# Substitutions in a nanobody directed at the KH-like domain of Der

The target is the KH-like domain of Der, a GTPase involved in bacterial ribosome assembly, from Nitrobacter winogradskyi. The site is a mostly helical surface that mixes nonpolar and aromatic side chains with polar and charged ones.

Target sequence: RRVATALLNRWFQQAVAASPPPAVSGRRLKLNYATQTKARPPSFVVFCSRADAVPESYLRYLVNSLRETFDLAGTPIRITLREKA

Starting nanobody (VHH) sequence: QLQLQESGPGLVKPSETLSLTCTVSGGSILDLIDFWGWIRQPPGKGLEWIGHINISGSTKYNPSLENRVTISVDTSKNQFSLKLSSVTAADTAVYYCAREQPRPSGRFGVLVRGQGTLVTVSS

Here is the predicted structure of the unmutated complex.
Amino acid sequence: RRVATALLNRWFQQAVAASPPPAVSGRRLKLNYATQTKARPPSFVVFCSRADAVPESYLRYLVNSLRETFDLAGTPIRITLREKA
Amino acid sequence: QLQLQESGPGLVKPSETLSLTCTVSGGSILDLIDFWGWIRQPPGKGLEWIGHINISGSTKYNPSLENRVTISVDTSKNQFSLKLSSVTAADTAVYYCAREQPRPSGRFGVLVRGQGTLVTVSS
Repeated sequence: RRVATALLNRWFQQAVAASPPPAVSGRRLKLNYATQTKARPPSFVVFCSRADAVPESYLRYLVNSLRETFDLAGTPIRITLREKA
Repeated sequence: QLQLQESGPGLVKPSETLSLTCTVSGGSILDLIDFWGWIRQPPGKGLEWIGHINISGSTKYNPSLENRVTISVDTSKNQFSLKLSSVTAADTAVYYCAREQPRPSGRFGVLVRGQGTLVTVSS
């Protein structure tokens, strides 16, 4: 299943705003935007300032929120982090 | 500022259907990627989650109530609603509509809640 990019990013901005990721080394992580790269399985890329600093628990939060929002229950979902150049 | 306001009858007879509407202002249900829900608080008791509906129209309900609950959205009126059928005195409570989102814990949290409206079930 493919989610329209505009809708995906409205979800993304709201999900991050509602529960911002924890600060790392006194600096806030920026999670910039999301794109969907594949529909089967649903695969997403999140662009951020520091990919290695995003806690695994925060990724689980994003996956769960995405699954609930877009009715992807029972579907393997992949989120890959990329640093913004 | 997003605001939620409950409306509907304050008195419902036993065995009838409780029907409430939540009007959303300061934002659009269509533009917000959220979960629109209902919670209630019986007198002297804690909050009880009733259910919610997502942007795709999918619903989840409290298992203890699911046989009697319907939540729906009317995007043209920027409203969502609750119907609870076959009410008894046990359904007397303050009913709140709510904007919900998933939390890092894996549960849903309330971002915005209405003022609440008392519904009394009485003969």

Residues are numbered sequentially along each chain, not by an antibody scheme. All structures and outcomes described here are computed predictions, and none has been tested experimentally.

In the starting model, I33 of the binder's CDR1 rests on target L7, R10, W11 and T69 and forms a backbone hydrogen bond with target Q14, while binder F35 lies against target E68 and T69. In CDR2, N54, S56 and S58 hydrogen-bond to target D71, N54 also bonds to the backbone of target E68 and T69, and K60 forms a salt bridge with target E68. CDR3 places P102 on target S65, P104 on target S19 and Y61, and F108 on target E68.

Each mutant is made from and compared with the reference, the best design up to that point, which is initially the starting nanobody. All substitutions are in the binder.

(1) Q101N is predicted to be slightly beneficial. The CDR3 glutamine grazes target Q14 and A18, whereas asparagine, which carries the same amide on a shorter side chain, grazes only A18. These marginal contacts do not explain the small gain. The mutant becomes the reference.

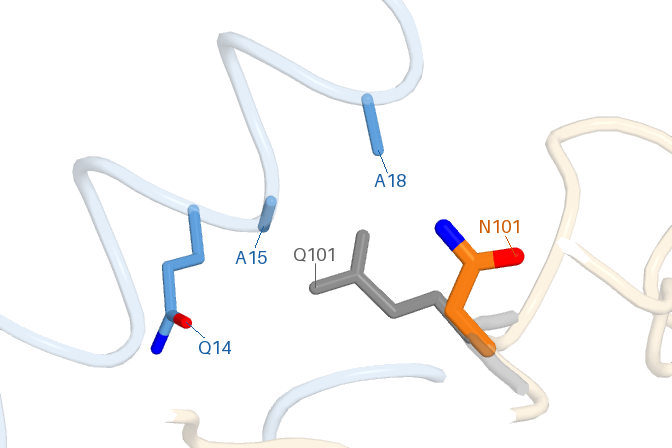
Q101N beside target Q14, A15 and A18, with the old side chain in gray, the new one in orange and target residues in blue. In every panel, a dashed line is a polar contact in that particular model; only those that persist from model to model count as bonds in the text.

(2) The substitution L32S is predicted to be deleterious. This CDR1 leucine only brushes target Q14, yet with serine the nanobody can no longer be placed confidently on the target. So light a contact does not account for the result, although the larger nonpolar side chain may help to organize the loop. L32 is retained.

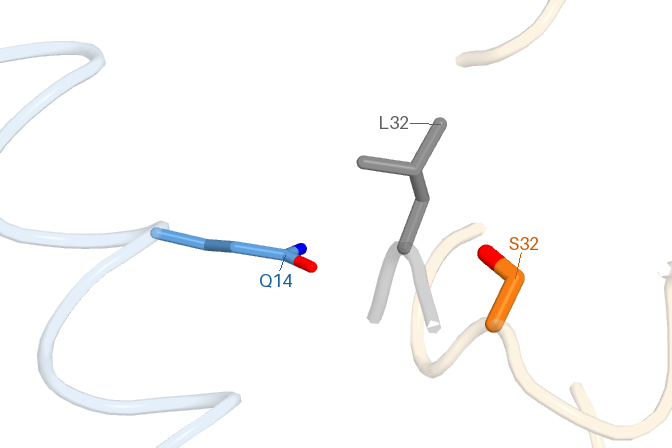
L32S near target Q14.

(3) Replacing F35 with tyrosine (F35Y) is predicted to be strongly deleterious. The phenyl ring lies against target E68 and T69, and the mutant yields no reliable model of the complex. Tyrosine adds only a hydroxyl, which suggests that this spot lacks either the room or a hydrogen-bonding partner for it. The reference stands.

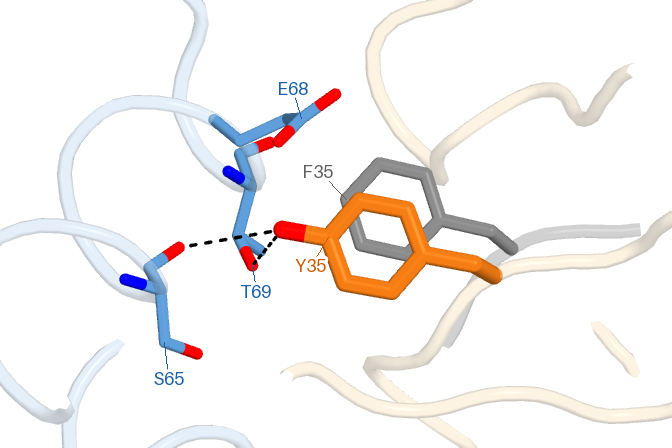
F35Y with target S65, E68 and T69.

(4) D31G, in CDR1, is predicted to be deleterious. Aspartate lightly touches target R10 and Q14, and glycine only Q14. The nanobody shifts, bringing binder L32 onto target L7, R10 and W11, while binder I33 gives up R10, W11 and its backbone hydrogen bond to Q14. Glycine may loosen the loop, but the exchange of contacts does not itself explain the decline. The mutant is set aside.

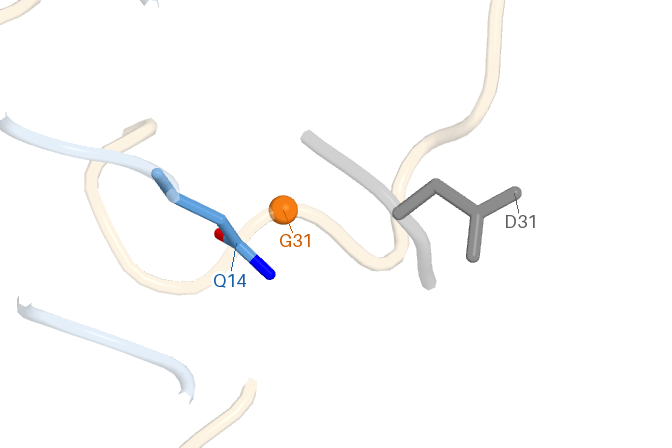
D31G near target Q14, with the old binder superimposed on the new pose.

(5) For F108Y, the effect is predicted to be deleterious. The CDR3 phenylalanine rests against target E68, whereas tyrosine hydrogen-bonds to it, and binder I33 gains contact with target T69 and F70. A bond to a carboxylate must compete with water and may not repay the lost ring packing. F108 is kept.

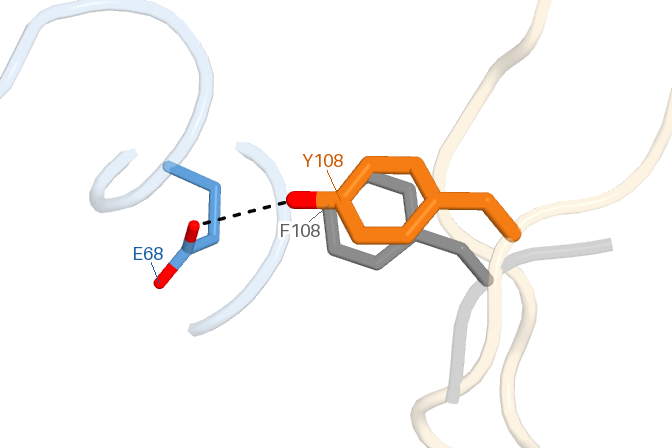
F108Y beside target E68.

(6) Together, D31V, S56E and P104W are predicted to be neutral. V31 keeps only a faint contact with target Q14. Binder S56, which in the reference merely skirts target R1, T69 and D71, becomes a glutamate that forms a salt bridge with R1 and leans on target L7. W104 covers target P22, Y58 and Y61, where proline met S19 and Y61. The nanobody shifts and its L32 settles on target L7, R10 and W11, but binder I33 leaves R10 and binder N54 loses its hydrogen bonds to target D71 and the E68 backbone. Gains and losses plausibly cancel, and the reference is unchanged.

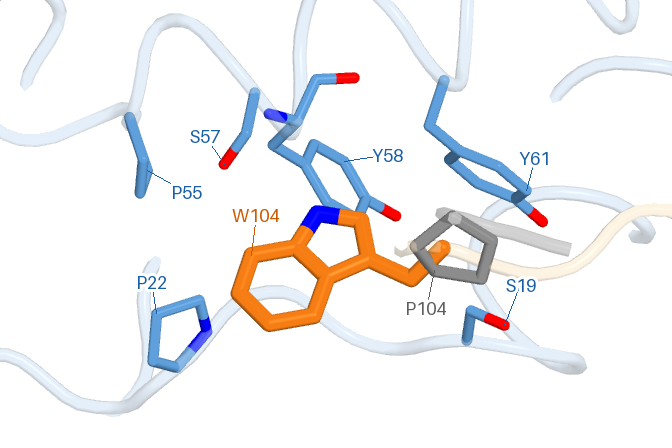
P104W among target S19, P22, P55, S57, Y58 and Y61.

(7) R103H is predicted to be strongly deleterious. The CDR3 arginine makes only glancing contact with target Y61, but with histidine the placement of the nanobody becomes uncertain. The direct contacts offer no explanation for so large an effect. R103 stays.

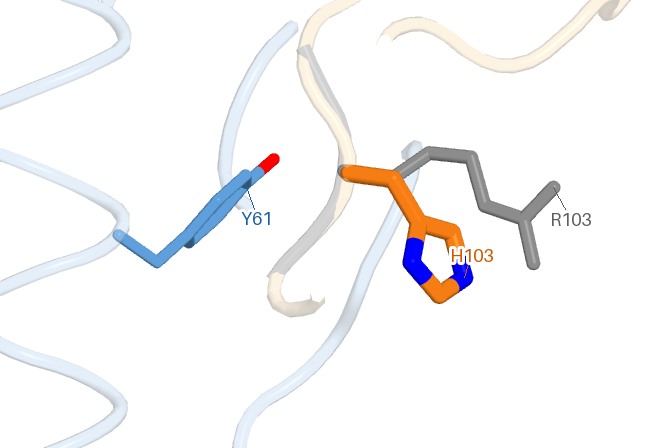
R103H near target Y61.

(8) The mutant combining I33L, S56W and P102S is predicted to be deleterious. It alters the isoleucine seated on target L7, R10 and W11, puts a bulky ring near target R1, T69 and D71, and removes the proline that meets target S65. No dependable arrangement of the complex emerges, so the cost cannot be assigned to any one substitution. None is carried forward.

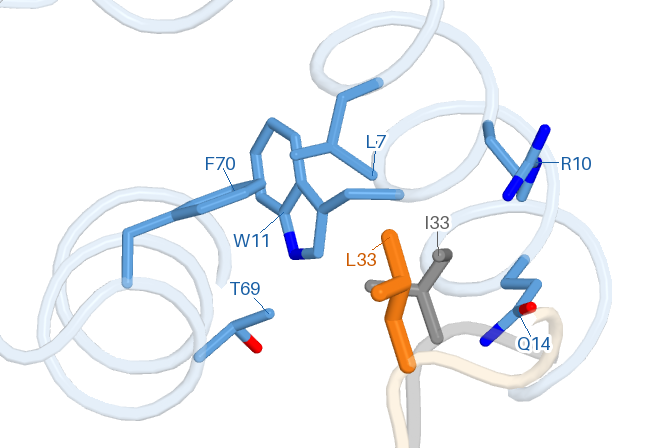
I33L with target L7, R10, W11, Q14, T69 and F70.

(9) D31H is predicted to be neutral. Histidine lies against target Q14, which aspartate only brushed. Much as in mutant 4, the nanobody shifts, binder L32 moves onto target L7, R10 and W11, and binder I33 loses R10, W11 and its bond to Q14. The rearrangement therefore seems not to be harmful in itself, or is offset here by the closer contact with Q14. The reference stays as it is.

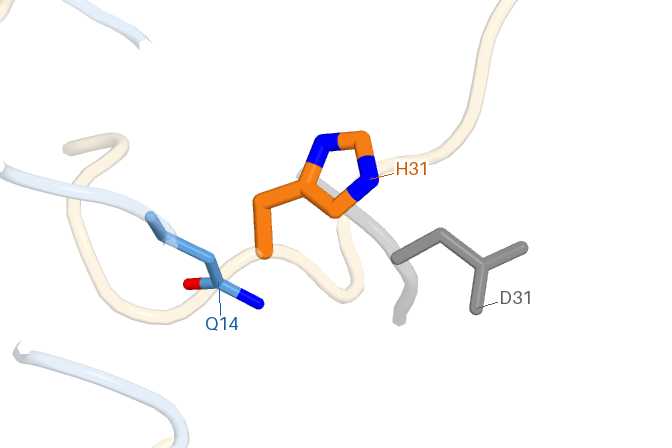
D31H beside target Q14, with the old binder overlaid on the new pose.

(10) In combination, F35N, N54Q and S58H are predicted to be strongly deleterious. In the reference, F35 covers target E68 and T69, N54 bonds to their backbone, and both N54 and S58 bond to target D71. The mutant cannot be positioned with confidence. Removing the ring while lengthening the hydrogen-bonding side chains probably spoils a close fit to this stretch, though the individual effects are not separated. The mutant is dropped.

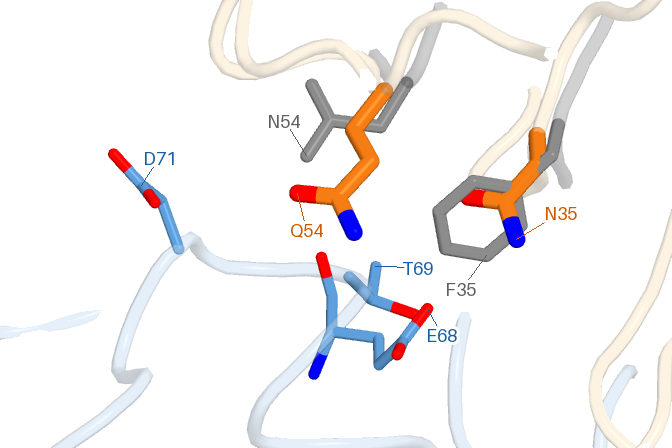
N54Q and F35N with target E68, T69 and D71.

(11) The pair S56R and S105G is predicted to be neutral. Unlike serine, R56 lies along target F70 and D71 and forms a salt bridge with D71, but it also brings its positive charge close to target R1, which may cancel the advantage. Binder position 105 has no persistent target contact before or after. Elsewhere, binder D31 gains a backbone hydrogen bond to target R10, and binder I33 reaches target T69. Neither substitution is kept.

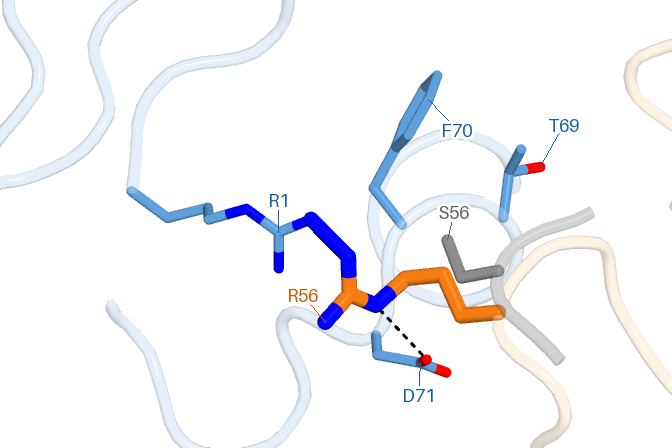
S56R among target R1, T69, F70 and D71.

(12) S56L with P102L is predicted to be strongly beneficial. L56 nestles against target L7 and F70, in place of serine's marginal contacts, and L102 keeps the contact with target S65 while extending to N64. The nanobody shifts so that its D31 meets target Q14 and its L32 lies on target L7 and R10, while binder I33 releases R10, W11 and its backbone bond to Q14. Burial of more nonpolar surface, with no added charge near target R1, is a plausible cause, but neither leucine is tested alone. This mutant becomes the reference.

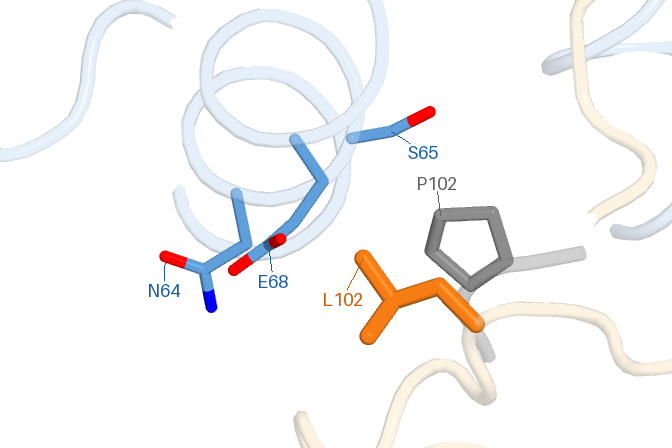
P102L with target N64, S65 and E68.

(13) A mutant carrying D31L, F35T and F108H is predicted to be slightly deleterious. L31 preserves the contact with target Q14. T35 hardly reaches target E68, on which phenylalanine rested, while H108 stays against E68 and adds a hydrogen bond to it. Binder S58 loses its bond to the E68 backbone, and binder K60 its salt bridge. A thinner network around this glutamate may explain the small decline, and the reference is retained.

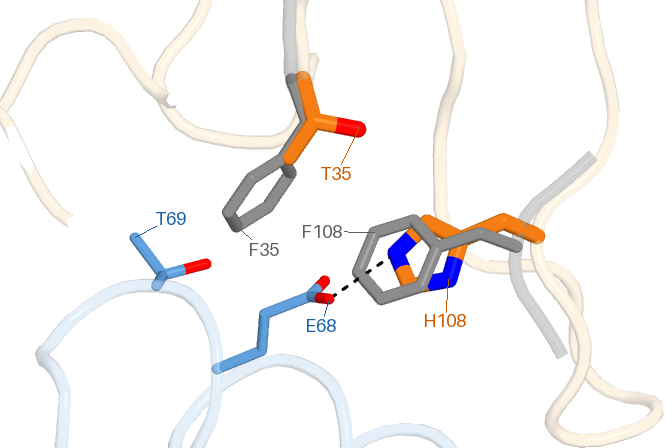
F108H and F35T beside target E68 and T69.

(14) L30W and L32D together are predicted to be strongly deleterious. W30 keeps the backbone hydrogen bond to target R10. L32, which in this reference covers target L7, R10 and W11 and makes a backbone bond to Q14, gives way to an aspartate that only skims R10 and Q14. Binder I33 takes over W11 and the Q14 bond but no longer rests on target Q14 and A15, and binder D31 trades Q14 for a backbone bond to R10. The likeliest cause, though not isolated, is that a carboxylate cannot replace leucine on a largely nonpolar patch. Both substitutions are discarded.

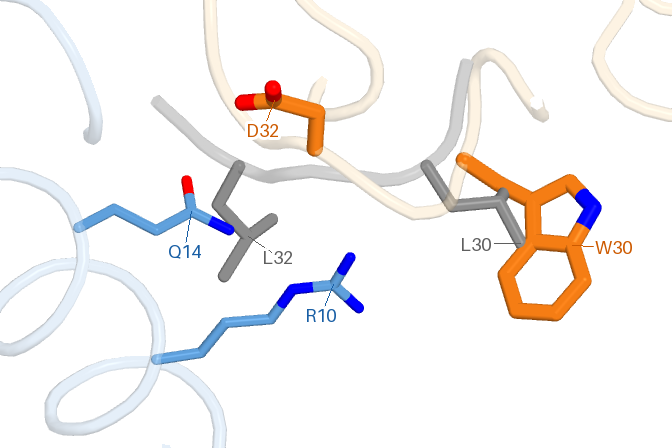
L32D and L30W near target R10 and Q14, with the old binder superimposed on the new pose.

(15) The set D31S, N54M and R103W is predicted to be strongly deleterious. S31 hydrogen-bonds to target Q14 instead of lying against it, and W103, like arginine, scarcely meets target Y61. M54 touches target T69 but lacks asparagine's hydrogen bond to its backbone. Binder L32 gains a backbone bond to T69, while binder S58 and K60 lose their links to target E68. Those links are also lost in mutant 13 at little cost, so the changes at 54 or 103 may matter more. The reference is unchanged.

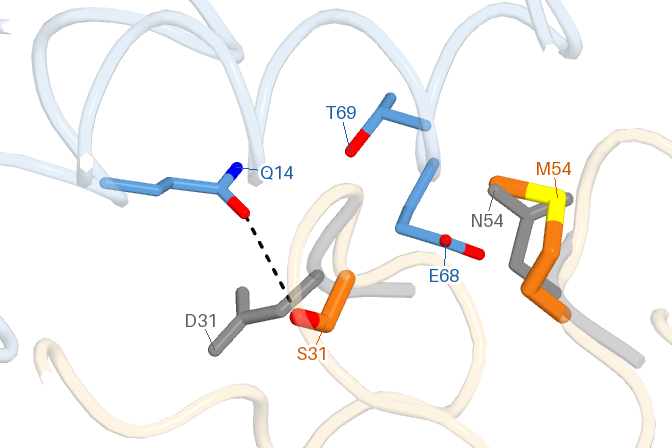
N54M and D31S with target Q14, E68 and T69.

(16) Jointly, L30S, D31G and T59K are predicted to be beneficial. S30 only grazes target R10, where L30 made a backbone hydrogen bond, and G31 keeps just a trace of aspartate's contact with target Q14. Neither T59 nor K59 engages the target consistently, so the contacts do not explain the gain. Because D31G alone is deleterious in mutant 4, its effect may depend on context or be outweighed here by its companions. All three substitutions are carried forward.

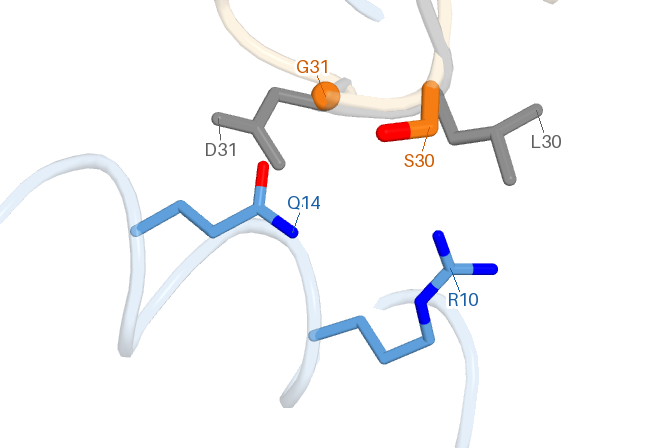
D31G and L30S near target R10 and Q14.

Mutant 16 is the best design overall. It carries L30S, D31G, S56L, T59K, Q101N and P102L, is predicted to be far better than the starting nanobody, and has a confidently modelled interface.

Final sequence: QLQLQESGPGLVKPSETLSLTCTVSGGSISGLIDFWGWIRQPPGKGLEWIGHINILGSKKYNPSLENRVTISVDTSKNQFSLKLSSVTAADTAVYYCARENLRPSGRFGVLVRGQGTLVTVSS

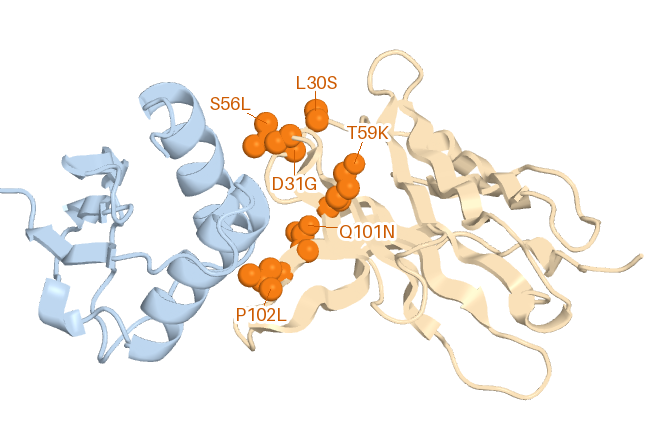
The whole final complex, with the target in pale blue, the binder in pale orange and side chains that differ from the start as orange spheres.

Against this target, the predictions favor aliphatic side chains from all three binder loops: L32 on target L7, R10 and W11, I33 on target Q14 and A15, L56 on target F70, and L102 on target N64 and S65. Binder P104 appears sufficient for target S19 and Y61. Around target E68 they favor the phenyl rings of F35 and F108 and the positive charge of K60, with the short polar side chains of N54 and S58 bonding to the backbone of target T69 and E68, respectively.

The predictions disfavor a small polar or acidic residue at binder position 32, tyrosine at 35 or 108, and histidine at 103. Mutants that replace N54 also fare very poorly, although each carries other changes. Charged residues at 56 form salt bridges without a net gain in the combinations tried, and position 31 shows no consistent preference. Overall, the models favor covering the target's nonpolar patches while preserving the polar network along target E68 to D71.